Fitting an antibody to a charged face of nitrogen regulatory protein P-II

How does an antibody grip a surface where positive and negative charges sit side by side? This site on nitrogen regulatory protein P-II from Thiomicrorhabdus is largely helical and mixes lysine, arginine and glutamate with a few nonpolar residues, so a side chain attracted to one neighbor may be repelled by the next. All structures and outcomes here come from computation, not from measurements of binding.

Target: MPVVTHDEKVIQIITSSSLESRLIDTFEKIGITGYTAFNVRGNGDSGIQDSHIDADTNILLMIVTNPESYVRLMEALNKYKRRGQHLMVFSMNTEVLS

Starting antibody Fv: VH: DVQLQESGPGLVKPSQSLSLTCSVTGYAIDDFIAWNWIRQFPGNKLEWMGYIPDESLIRYNPSLKNRVSITRDTSKNQFFLKLNSVTAEDTARYYCTREISNITYWGQGTLVTVSA VL: DIVMTQSQKFMSTSVGDRVSITCKASQNIGNNVAWYQQKPGQSPKLLIYSASNRFTGVPDRFTGSGSGTDFTLTINNMKSEDLADYFCQQNNRVPLTFGAGTKLELK

A model of the two together, with the target as the first chain:
Amino acid sequence: MPVVTHDEKVIQIITSSSLESRLIDTFEKIGITGYTAFNVRGNGDSGIQDSHIDADTNILLMIVTNPESYVRLMEALNKYKRRGQHLMVFSMNTEVLS
Amino acid sequence: DVQLQESGPGLVKPSQSLSLTCSVTGYAIDDFIAWNWIRQFPGNKLEWMGYIPDESLIRYNPSLKNRVSITRDTSKNQFFLKLNSVTAEDTARYYCTREISNITYWGQGTLVTVSA
Amino acid sequence: DIVMTQSQKFMSTSVGDRVSITCKASQNIGNNVAWYQQKPGQSPKLLIYSASNRFTGVPDRFTGSGSGTDFTLTINNMKSEDLADYFCQQNNRVPLTFGAGTKLELK
């Protein structure tokens, strides 16, 4: 059977687990309902690392979404960065199996 | 619970500017939410004019050829539409809307007639 | 711009019928479609978002289906209060665009 795909954006966010619930609230406001979370360890990322105070861990949040929601999410994440939150954010175009 | 109400002049002369206010109650205007202006022409055609999630991300319909601006005043819990150089073709019912979680809430709409 | 095409401008129907209103997008938009109902003198009311999710308070006789380019709003057991204009709208990318509408009328 032929493979059918469609194009979307993948956004990956590496940050402290302490931001997870606030980020999820932002996703919901934008209309992003699906994400995958991973516990991760990083090396070389200056502001994102294991916490020594409250057992914070680093998380990776992965979101696949449409172009309009992508733009809104990227601007929201930029505001977090401008307000001093430590986030590594990157995105790529992807094909999703239909 | 949440209500949006459009207000402004119902009659505007050609070549002037159209200015409308959306007053929001039951929800504080904040970042990340799509606050839109949408108009409906005679004959029922709907046209999205633009939105403002915040001042750093404003999107306009290119069909309006830079005649449109959308702003907000969070201290008054209002957002605004300005449409310059209007003609009779801008006669429509104008709605403000809020989109949150893929759900859009509509105001009542206000009729604006452009006529000499 | 993404064009949303509702090929039926008018549909004559009877109470109790099953009615299907179609909408085609000019490109693949996934499930990024909403359906609205508009009665005379009223603002549009959301029925369906994300192609198939009923908005709160919408009767379960309204169902949305489709993905990609072809979308359908179905009304099972049509009631007289369902006589209205119906619009599809894409939210995949700006400018956000609407179909021209389909008007349901009684036979």

Numbering runs sequentially along each chain rather than following an antibody scheme. Each variant is built on and compared with the reference, the best design so far.

What follows from heavy-chain F32->I/S56->G? In CDR-H1, F32 rests against target T26, A76 and K79 and hydrogen-bonds to R72 through its backbone, while S56 in CDR-H2 hydrogen-bonds to target E75. Predicted affinity decreases, and the model finds no reliable placement for the antibody. Losing the broad ring, the hydroxyl or both could be responsible.

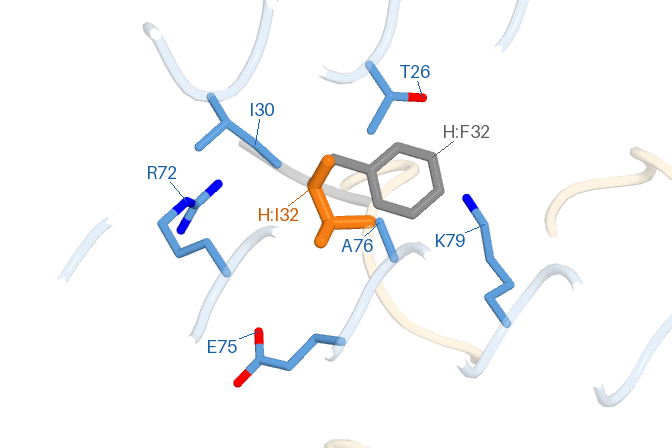
Heavy-chain F32->I near target T26, A76 and K79, with the old side chain gray, the new one orange and target residues blue. Throughout, dashed lines are the polar contacts of just the one model drawn; the text goes by what most predictions agree on, which may be fewer bonds.

How does heavy-chain L57->Y/E99->I fare? L57 in CDR-H2 lies against target V71, R72 and E75, and E99 in CDR-H3 grazes target K29 and R72. The pair is predicted to impair binding and leaves the docking uncertain. Tyrosine may be too bulky, or isoleucine may remove a useful negative charge near basic residues.

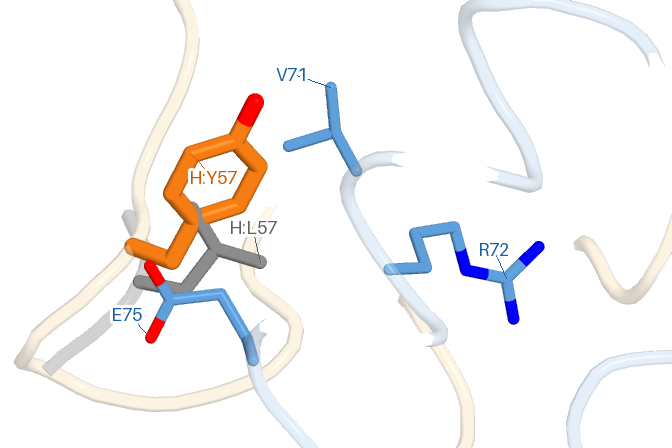
Heavy-chain L57->Y with target V71, R72 and E75.

What about heavy-chain F32->G/D54->S? F32 covers target T26, A76 and K79, while D54 in CDR-H2 forms a salt bridge with target K79 but sits near the like charge of E75. This variant is less likely to bind, by the model, and has no dependable pose. Glycine strips away the ring's packing surface, a plausible cause, though the two swaps are not separated.

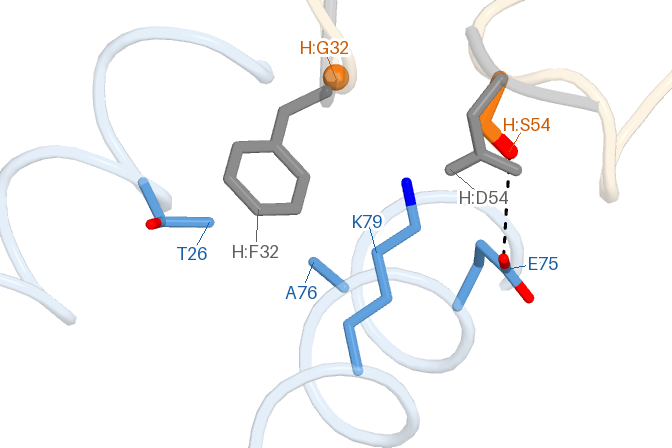
Heavy-chain F32->G/D54->S with target T26, E75, A76 and K79.

What does heavy-chain I33->V do? This CDR-H1 isoleucine leans on target K29. Predicted affinity is lower, with no convincing bound arrangement. Valine is only one carbon smaller, which suggests that isoleucine's reach matters, perhaps for meeting the hydrocarbon stem of the lysine.

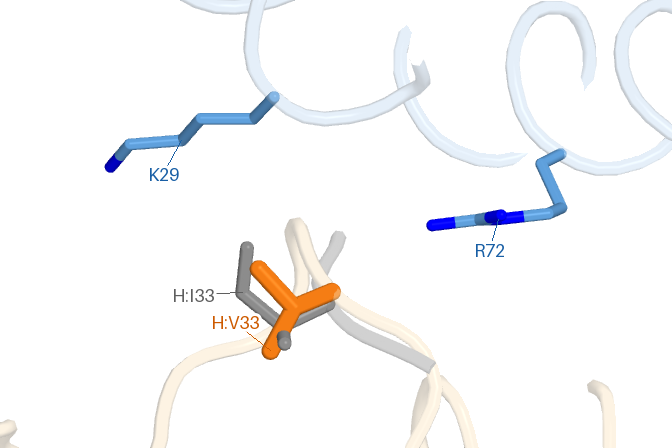
Heavy-chain I33->V overlaid beside target K29 and R72.

How does the site respond to light-chain V94->K? V94 in CDR-L3 only brushes target E68. The swap is expected to reduce affinity, and no clear pose emerges. Lysine could in principle pair with that glutamate, but its length or the positive charge of nearby target R72 may work against it.

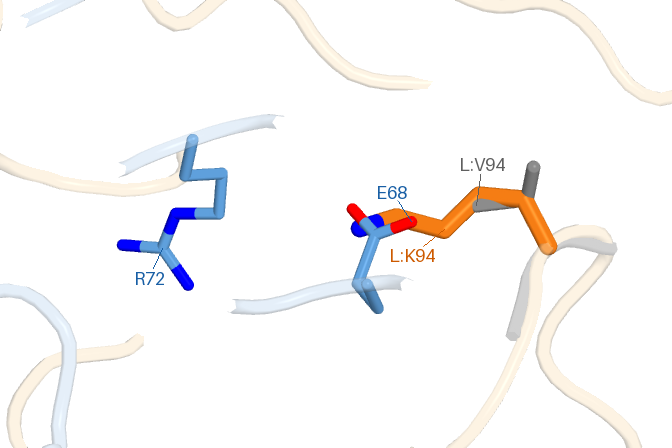
Light-chain V94->K overlaid beside target E68 and R72.

What happens with heavy-chain S56->D/light-chain L96->F? S56 hydrogen-bonds to target E75, and L96 in CDR-L3 has no lasting contact with the target. Predicted affinity increases, and this variant becomes the reference. The aspartate forms salt bridges with target K79 and R82, although it lies close to E75. The phenylalanine reaches target E68, and light-chain V94 now settles against that residue too. Charge pairing, fuller packing or both may explain the gain.

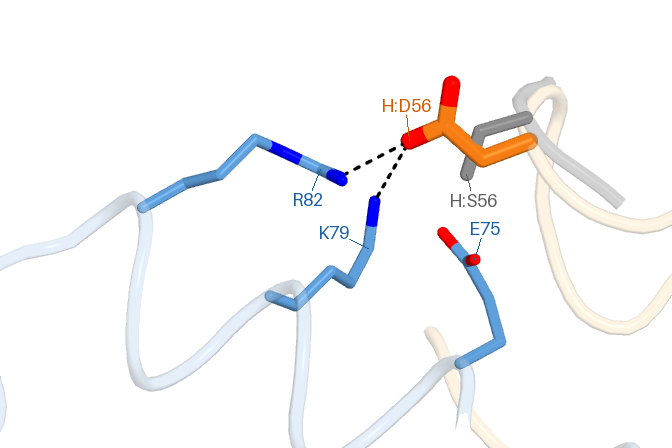
Heavy-chain S56->D with target E75, K79 and R82.

Where does heavy-chain D54->G/light-chain N28->T lead? D54 pairs with target K79 beside E75, and N28 in CDR-L1 rests on target H6. Predicted affinity falls sharply, and the antibody cannot be placed with confidence. Glycine offers no polar side chain and may loosen its loop, but a disturbed H6 contact could also contribute.

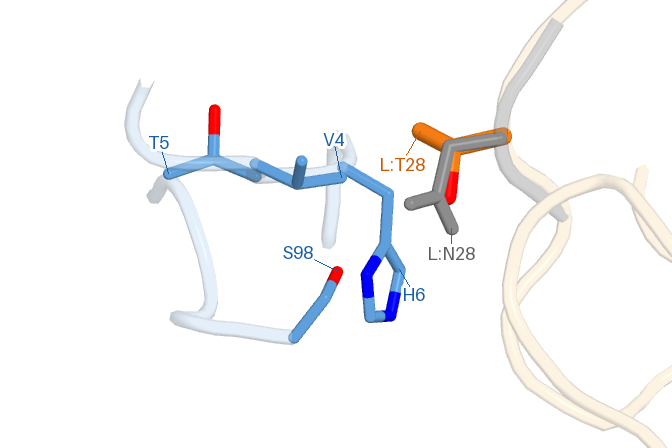
Light-chain N28->T overlaid beside target V4, T5, H6 and S98.

What is the effect of heavy-chain S101->V? This CDR-H3 serine hydrogen-bonds to the backbone of target E28 through both its side chain and its own backbone. The swap is predicted to impair binding. Valine merely skims target G31 and S69. Heavy-chain E99 gains a salt bridge to target R72, but heavy-chain D31 loses its bridge to K79 and heavy-chain N102 its bond to G31. A small hydroxyl side chain probably helps seat this loop against the target backbone.

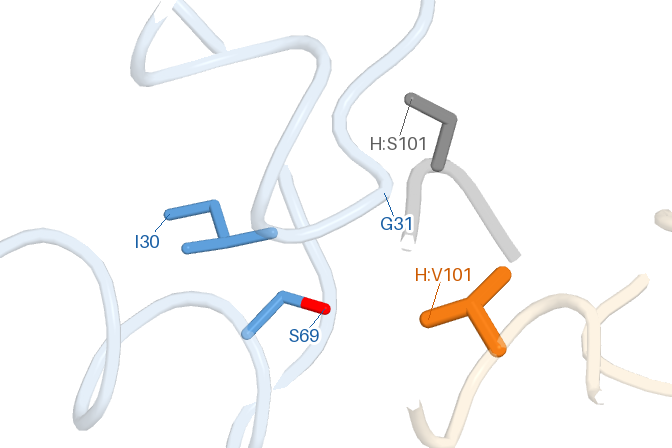
Heavy-chain S101->V overlaid beside target I30, G31 and S69.

How does heavy-chain Y51->W turn out? Y51 in CDR-H2 hydrogen-bonds to target E68 and lies against both E68 and R72. The variant is much less likely to bind, by the model, and yields no trustworthy pose. Tryptophan remains aromatic, but it is larger and lacks the hydroxyl, so it probably cannot reproduce tyrosine's combination of fit and hydrogen bonding.

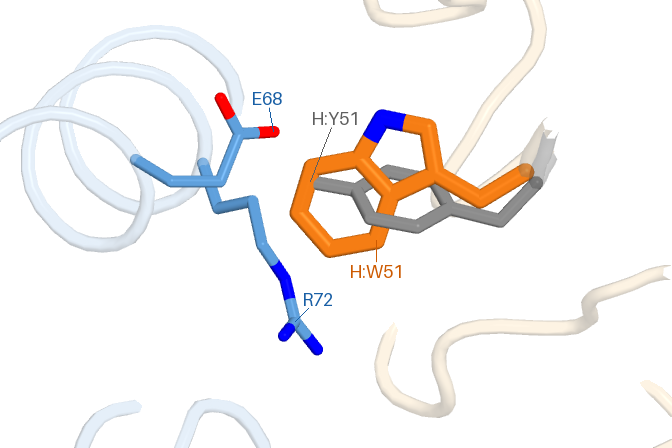
Heavy-chain Y51->W overlaid beside target E68 and R72.

What comes of light-chain N32->D? N32 in CDR-L1 touches target N66 and hydrogen-bonds to it. The swap is expected to enhance affinity and is carried forward in the new reference. Aspartate has nearly the same shape and keeps the same interactions, so the contacts do not explain the gain. A charged carboxylate may simply be the stronger hydrogen-bond acceptor.

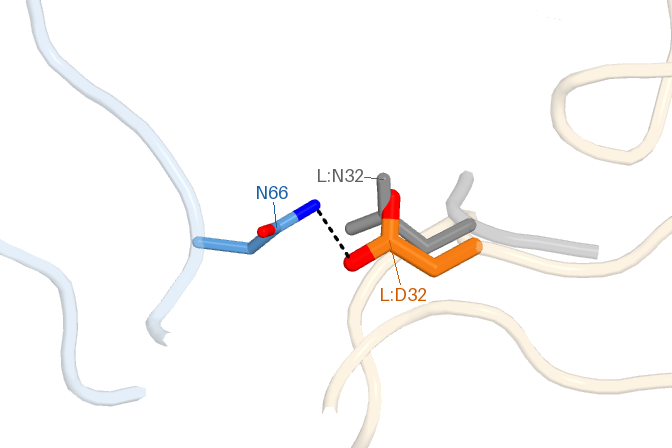
Light-chain N32->D with target N66.

And heavy-chain N102->E? N102 in CDR-H3 hydrogen-bonds to the backbone of target G31. Predicted affinity is far lower, with no settled binding mode. Glutamate is longer and, unlike asparagine, cannot normally donate a side-chain hydrogen bond, so it may be a poor partner for this piece of backbone.

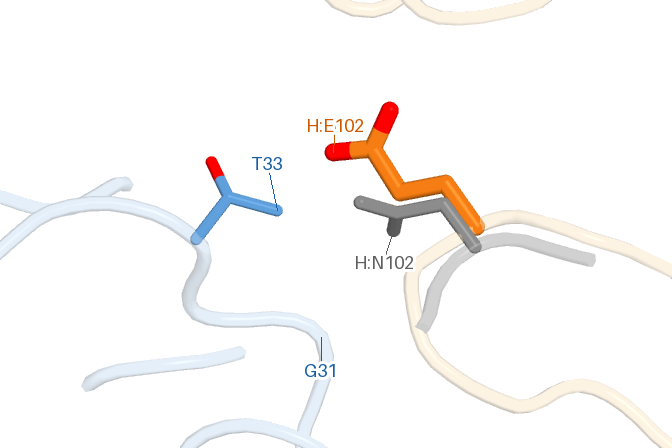
Heavy-chain N102->E with target G31 and T33.

What results from heavy-chain I33->W/Y51->H? I33 contacts target K29, while Y51 lies across target E68 and R72 and hydrogen-bonds to the glutamate. The pair is predicted to impair binding severely, and the docking becomes unreliable. Tryptophan may crowd the lysine, and histidine may fall short of the glutamate. Either would fit the earlier single swaps at these positions.

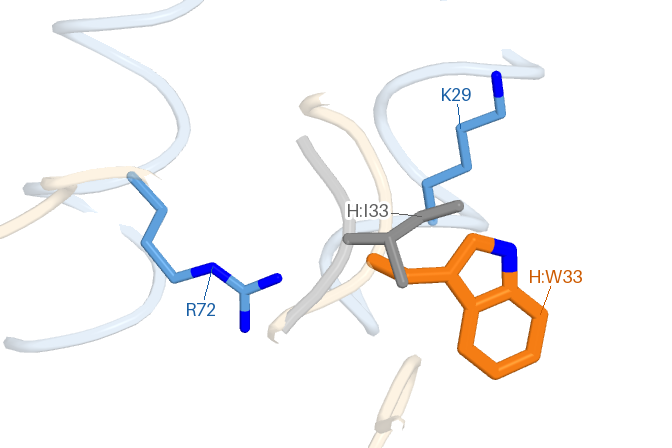
Heavy-chain I33->W overlaid beside target K29 and R72.

How does heavy-chain P53->F/D54->S compare? P53 in CDR-H2 makes only glancing contact with target R72, and D54 sits between attraction to target K79 and repulsion from E75. Predicted affinity is higher, making this the new reference. Phenylalanine lies against target R72 and E75, and serine hydrogen-bonds to E75. Elsewhere in the heavy chain, E99 pairs with target R72, I100 meets K29, and F32 trades its K79 and R72 contacts for Y80, while D31 loses its salt bridge to K79. Added packing and relief of repulsion are both plausible causes. The same serine appeared in an unfavorable variant alongside heavy-chain F32->G, so it does not ensure a gain.

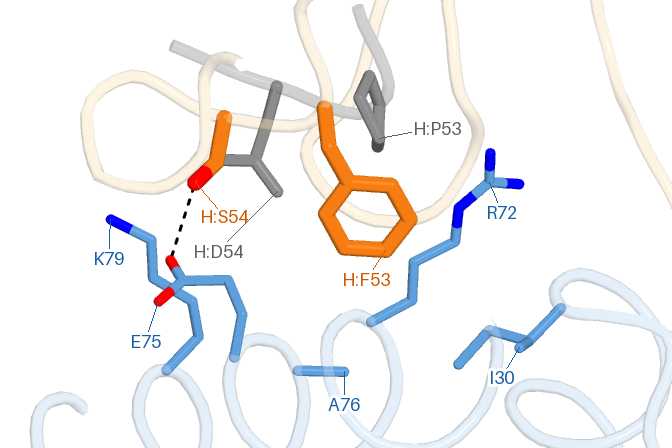
Heavy-chain P53->F/D54->S with target R72, E75, A76 and K79.

What about heavy-chain S54->D/D56->T? S54 hydrogen-bonds to target E75, while D56, also near E75, bridges to target K79 and R82. Predicted affinity is essentially unchanged, and the reference stays. The positions roughly exchange roles, with aspartate pairing with K79 and threonine bonding to E75. Heavy-chain D31 also regains its bridge to K79, while heavy-chain F32 leaves target Y80. This loop appears to accept one acid and one hydroxyl in either order.

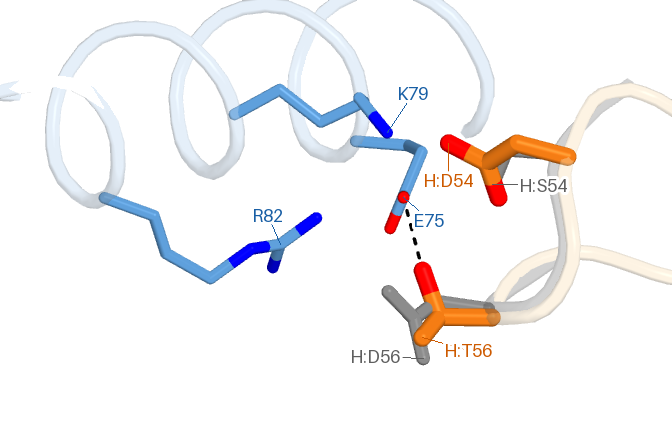
Heavy-chain S54->D/D56->T with target E75, K79 and R82.

What follows from heavy-chain Y27->D/light-chain D32->P? Y27 in CDR-H1 lightly touches target K29, and light-chain D32 hydrogen-bonds to target N66. Predicted affinity decreases steeply. The antibody docks differently, with the new aspartate pairing with target R83 and the proline against target S17 and S18. Proline cannot supply the old side-chain hydrogen bond, and removing tyrosine may reshape CDR-H1. The new salt bridge apparently does not compensate.

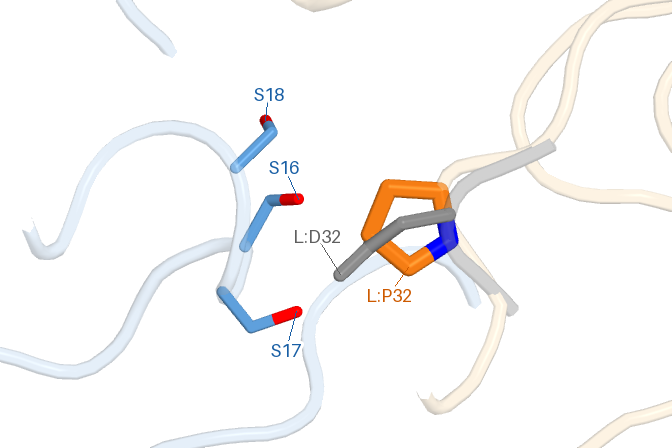
Light-chain D32->P overlaid beside target S16, S17 and S18.

How does heavy-chain D30->S/S101->E fare? D30 in CDR-H1 forms a salt bridge with target K29, and S101 hydrogen-bonds to the backbone of target E28 and K29. The pair is expected to reduce affinity greatly, and no credible pose is found. It removes a charge partner for the lysine and puts a long acid where a small hydroxyl met backbone, near the acidic E28. Either could be costly.

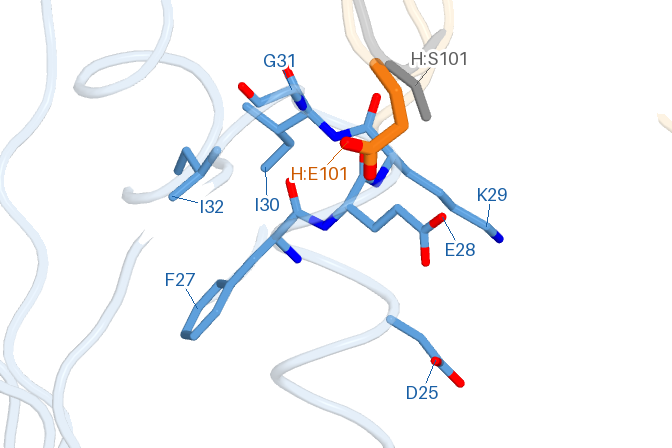
Heavy-chain S101->E overlaid beside target E28, K29, I30 and G31.

What happens with heavy-chain S101->T/light-chain N92->D? S101 holds the backbone of target E28 and K29, while N92 in CDR-L3 shares a backbone hydrogen bond with target E68. By the model, this variant is far less likely to bind. The antibody shifts to another pose, where threonine skims target K81, G84 and Q85 and aspartate pairs with target K79. Threonine keeps a hydroxyl but is branched like valine, and aspartate could be repelled by E68 in the original pose. Neither explanation is isolated.

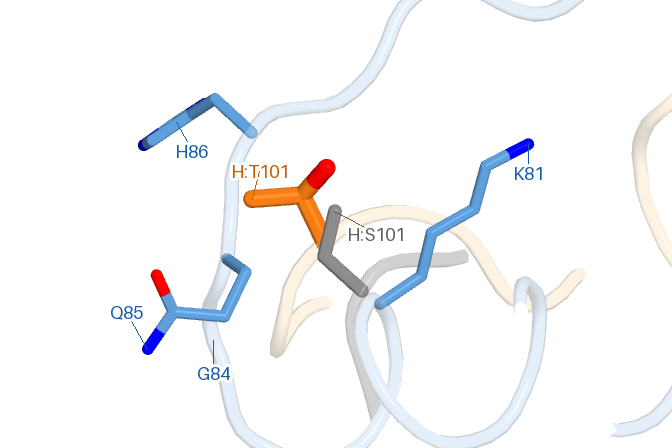
Heavy-chain S101->T overlaid beside target K81, G84, Q85 and H86.

What does heavy-chain I33->A/light-chain F96->Y do? I33 rests on target K29, and F96 on target E68. Predicted affinity decreases. Tyrosine keeps the E68 contact and adds a hydrogen bond to target R72, but alanine no longer holds any target residue. In the heavy chain, D30 loses its bridge to K29, D31 switches its bridge from R83 to K79, and F32 gives up A76 and gains K29. Shortening isoleucine is the likelier cause, given the valine result, although tyrosine is not tested alone.

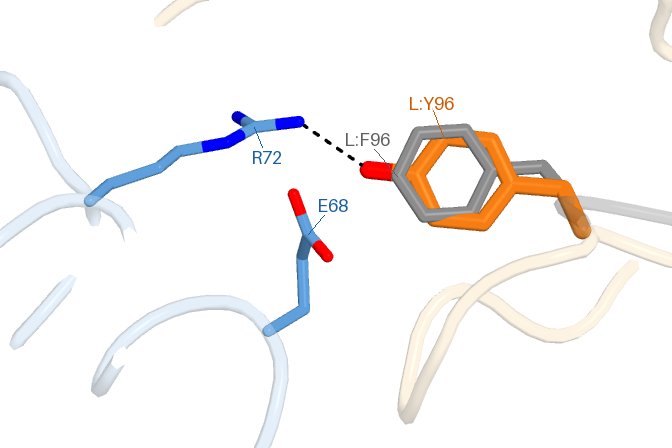
Light-chain F96->Y with target E68 and R72.

The best design overall carries heavy-chain P53->F/D54->S/S56->D and light-chain N32->D/L96->F. Its predicted affinity is far higher than that of the starting antibody, though confidence in the modelled interface is only moderate.

Final antibody Fv: VH: DVQLQESGPGLVKPSQSLSLTCSVTGYAIDDFIAWNWIRQFPGNKLEWMGYIFSEDLIRYNPSLKNRVSITRDTSKNQFFLKLNSVTAEDTARYYCTREISNITYWGQGTLVTVSA VL: DIVMTQSQKFMSTSVGDRVSITCKASQNIGNDVAWYQQKPGQSPKLLIYSASNRFTGVPDRFTGSGSGTDFTLTINNMKSEDLADYFCQQNNRVPFTFGAGTKLELK

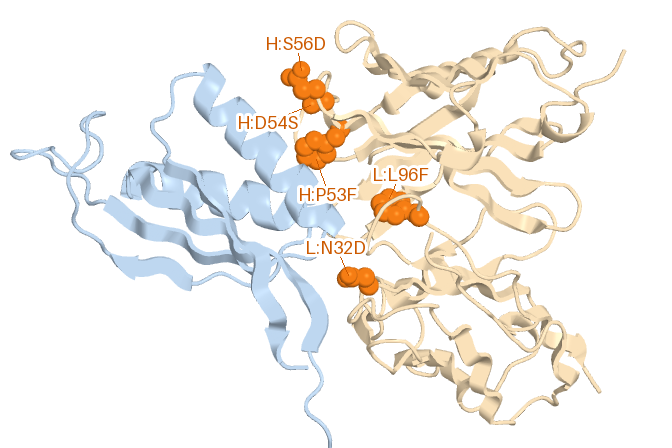
The final complex, with the target pale blue, the antibody pale orange and side chains that differ from the start as orange spheres.

For this target, the predictions favor packing against the stems of charged residues while giving their tips polar partners. Along target E68 to Y80, that means aromatic side chains at heavy-chain F32, Y51 and F53 and light-chain F96, with heavy-chain L57 alongside. Tyrosine's hydroxyl suits target E68, which also pairs with heavy-chain R59, while heavy-chain E99 pairs with target R72. The cluster of target E75, K79 and R82 favors one acid and one small hydroxyl across heavy-chain positions 54 and 56, and heavy-chain D31 meets target R83.

At target K29, the predictions favor the acid of heavy-chain D30 and the nonpolar reach of heavy-chain I33 and I100. The backbone from target E28 to G31 suits the short polar side chains of heavy-chain S101 and N102, and target N66 suits light-chain D32.

The predictions argue against shortening heavy-chain I33, enlarging heavy-chain Y51, branching heavy-chain S101, or placing glutamate at heavy-chain position 102 or lysine at light-chain position 94. With less certainty, because those swaps come in pairs, they also discourage removing the ring of heavy-chain F32 or putting glycine at heavy-chain position 54 or 56.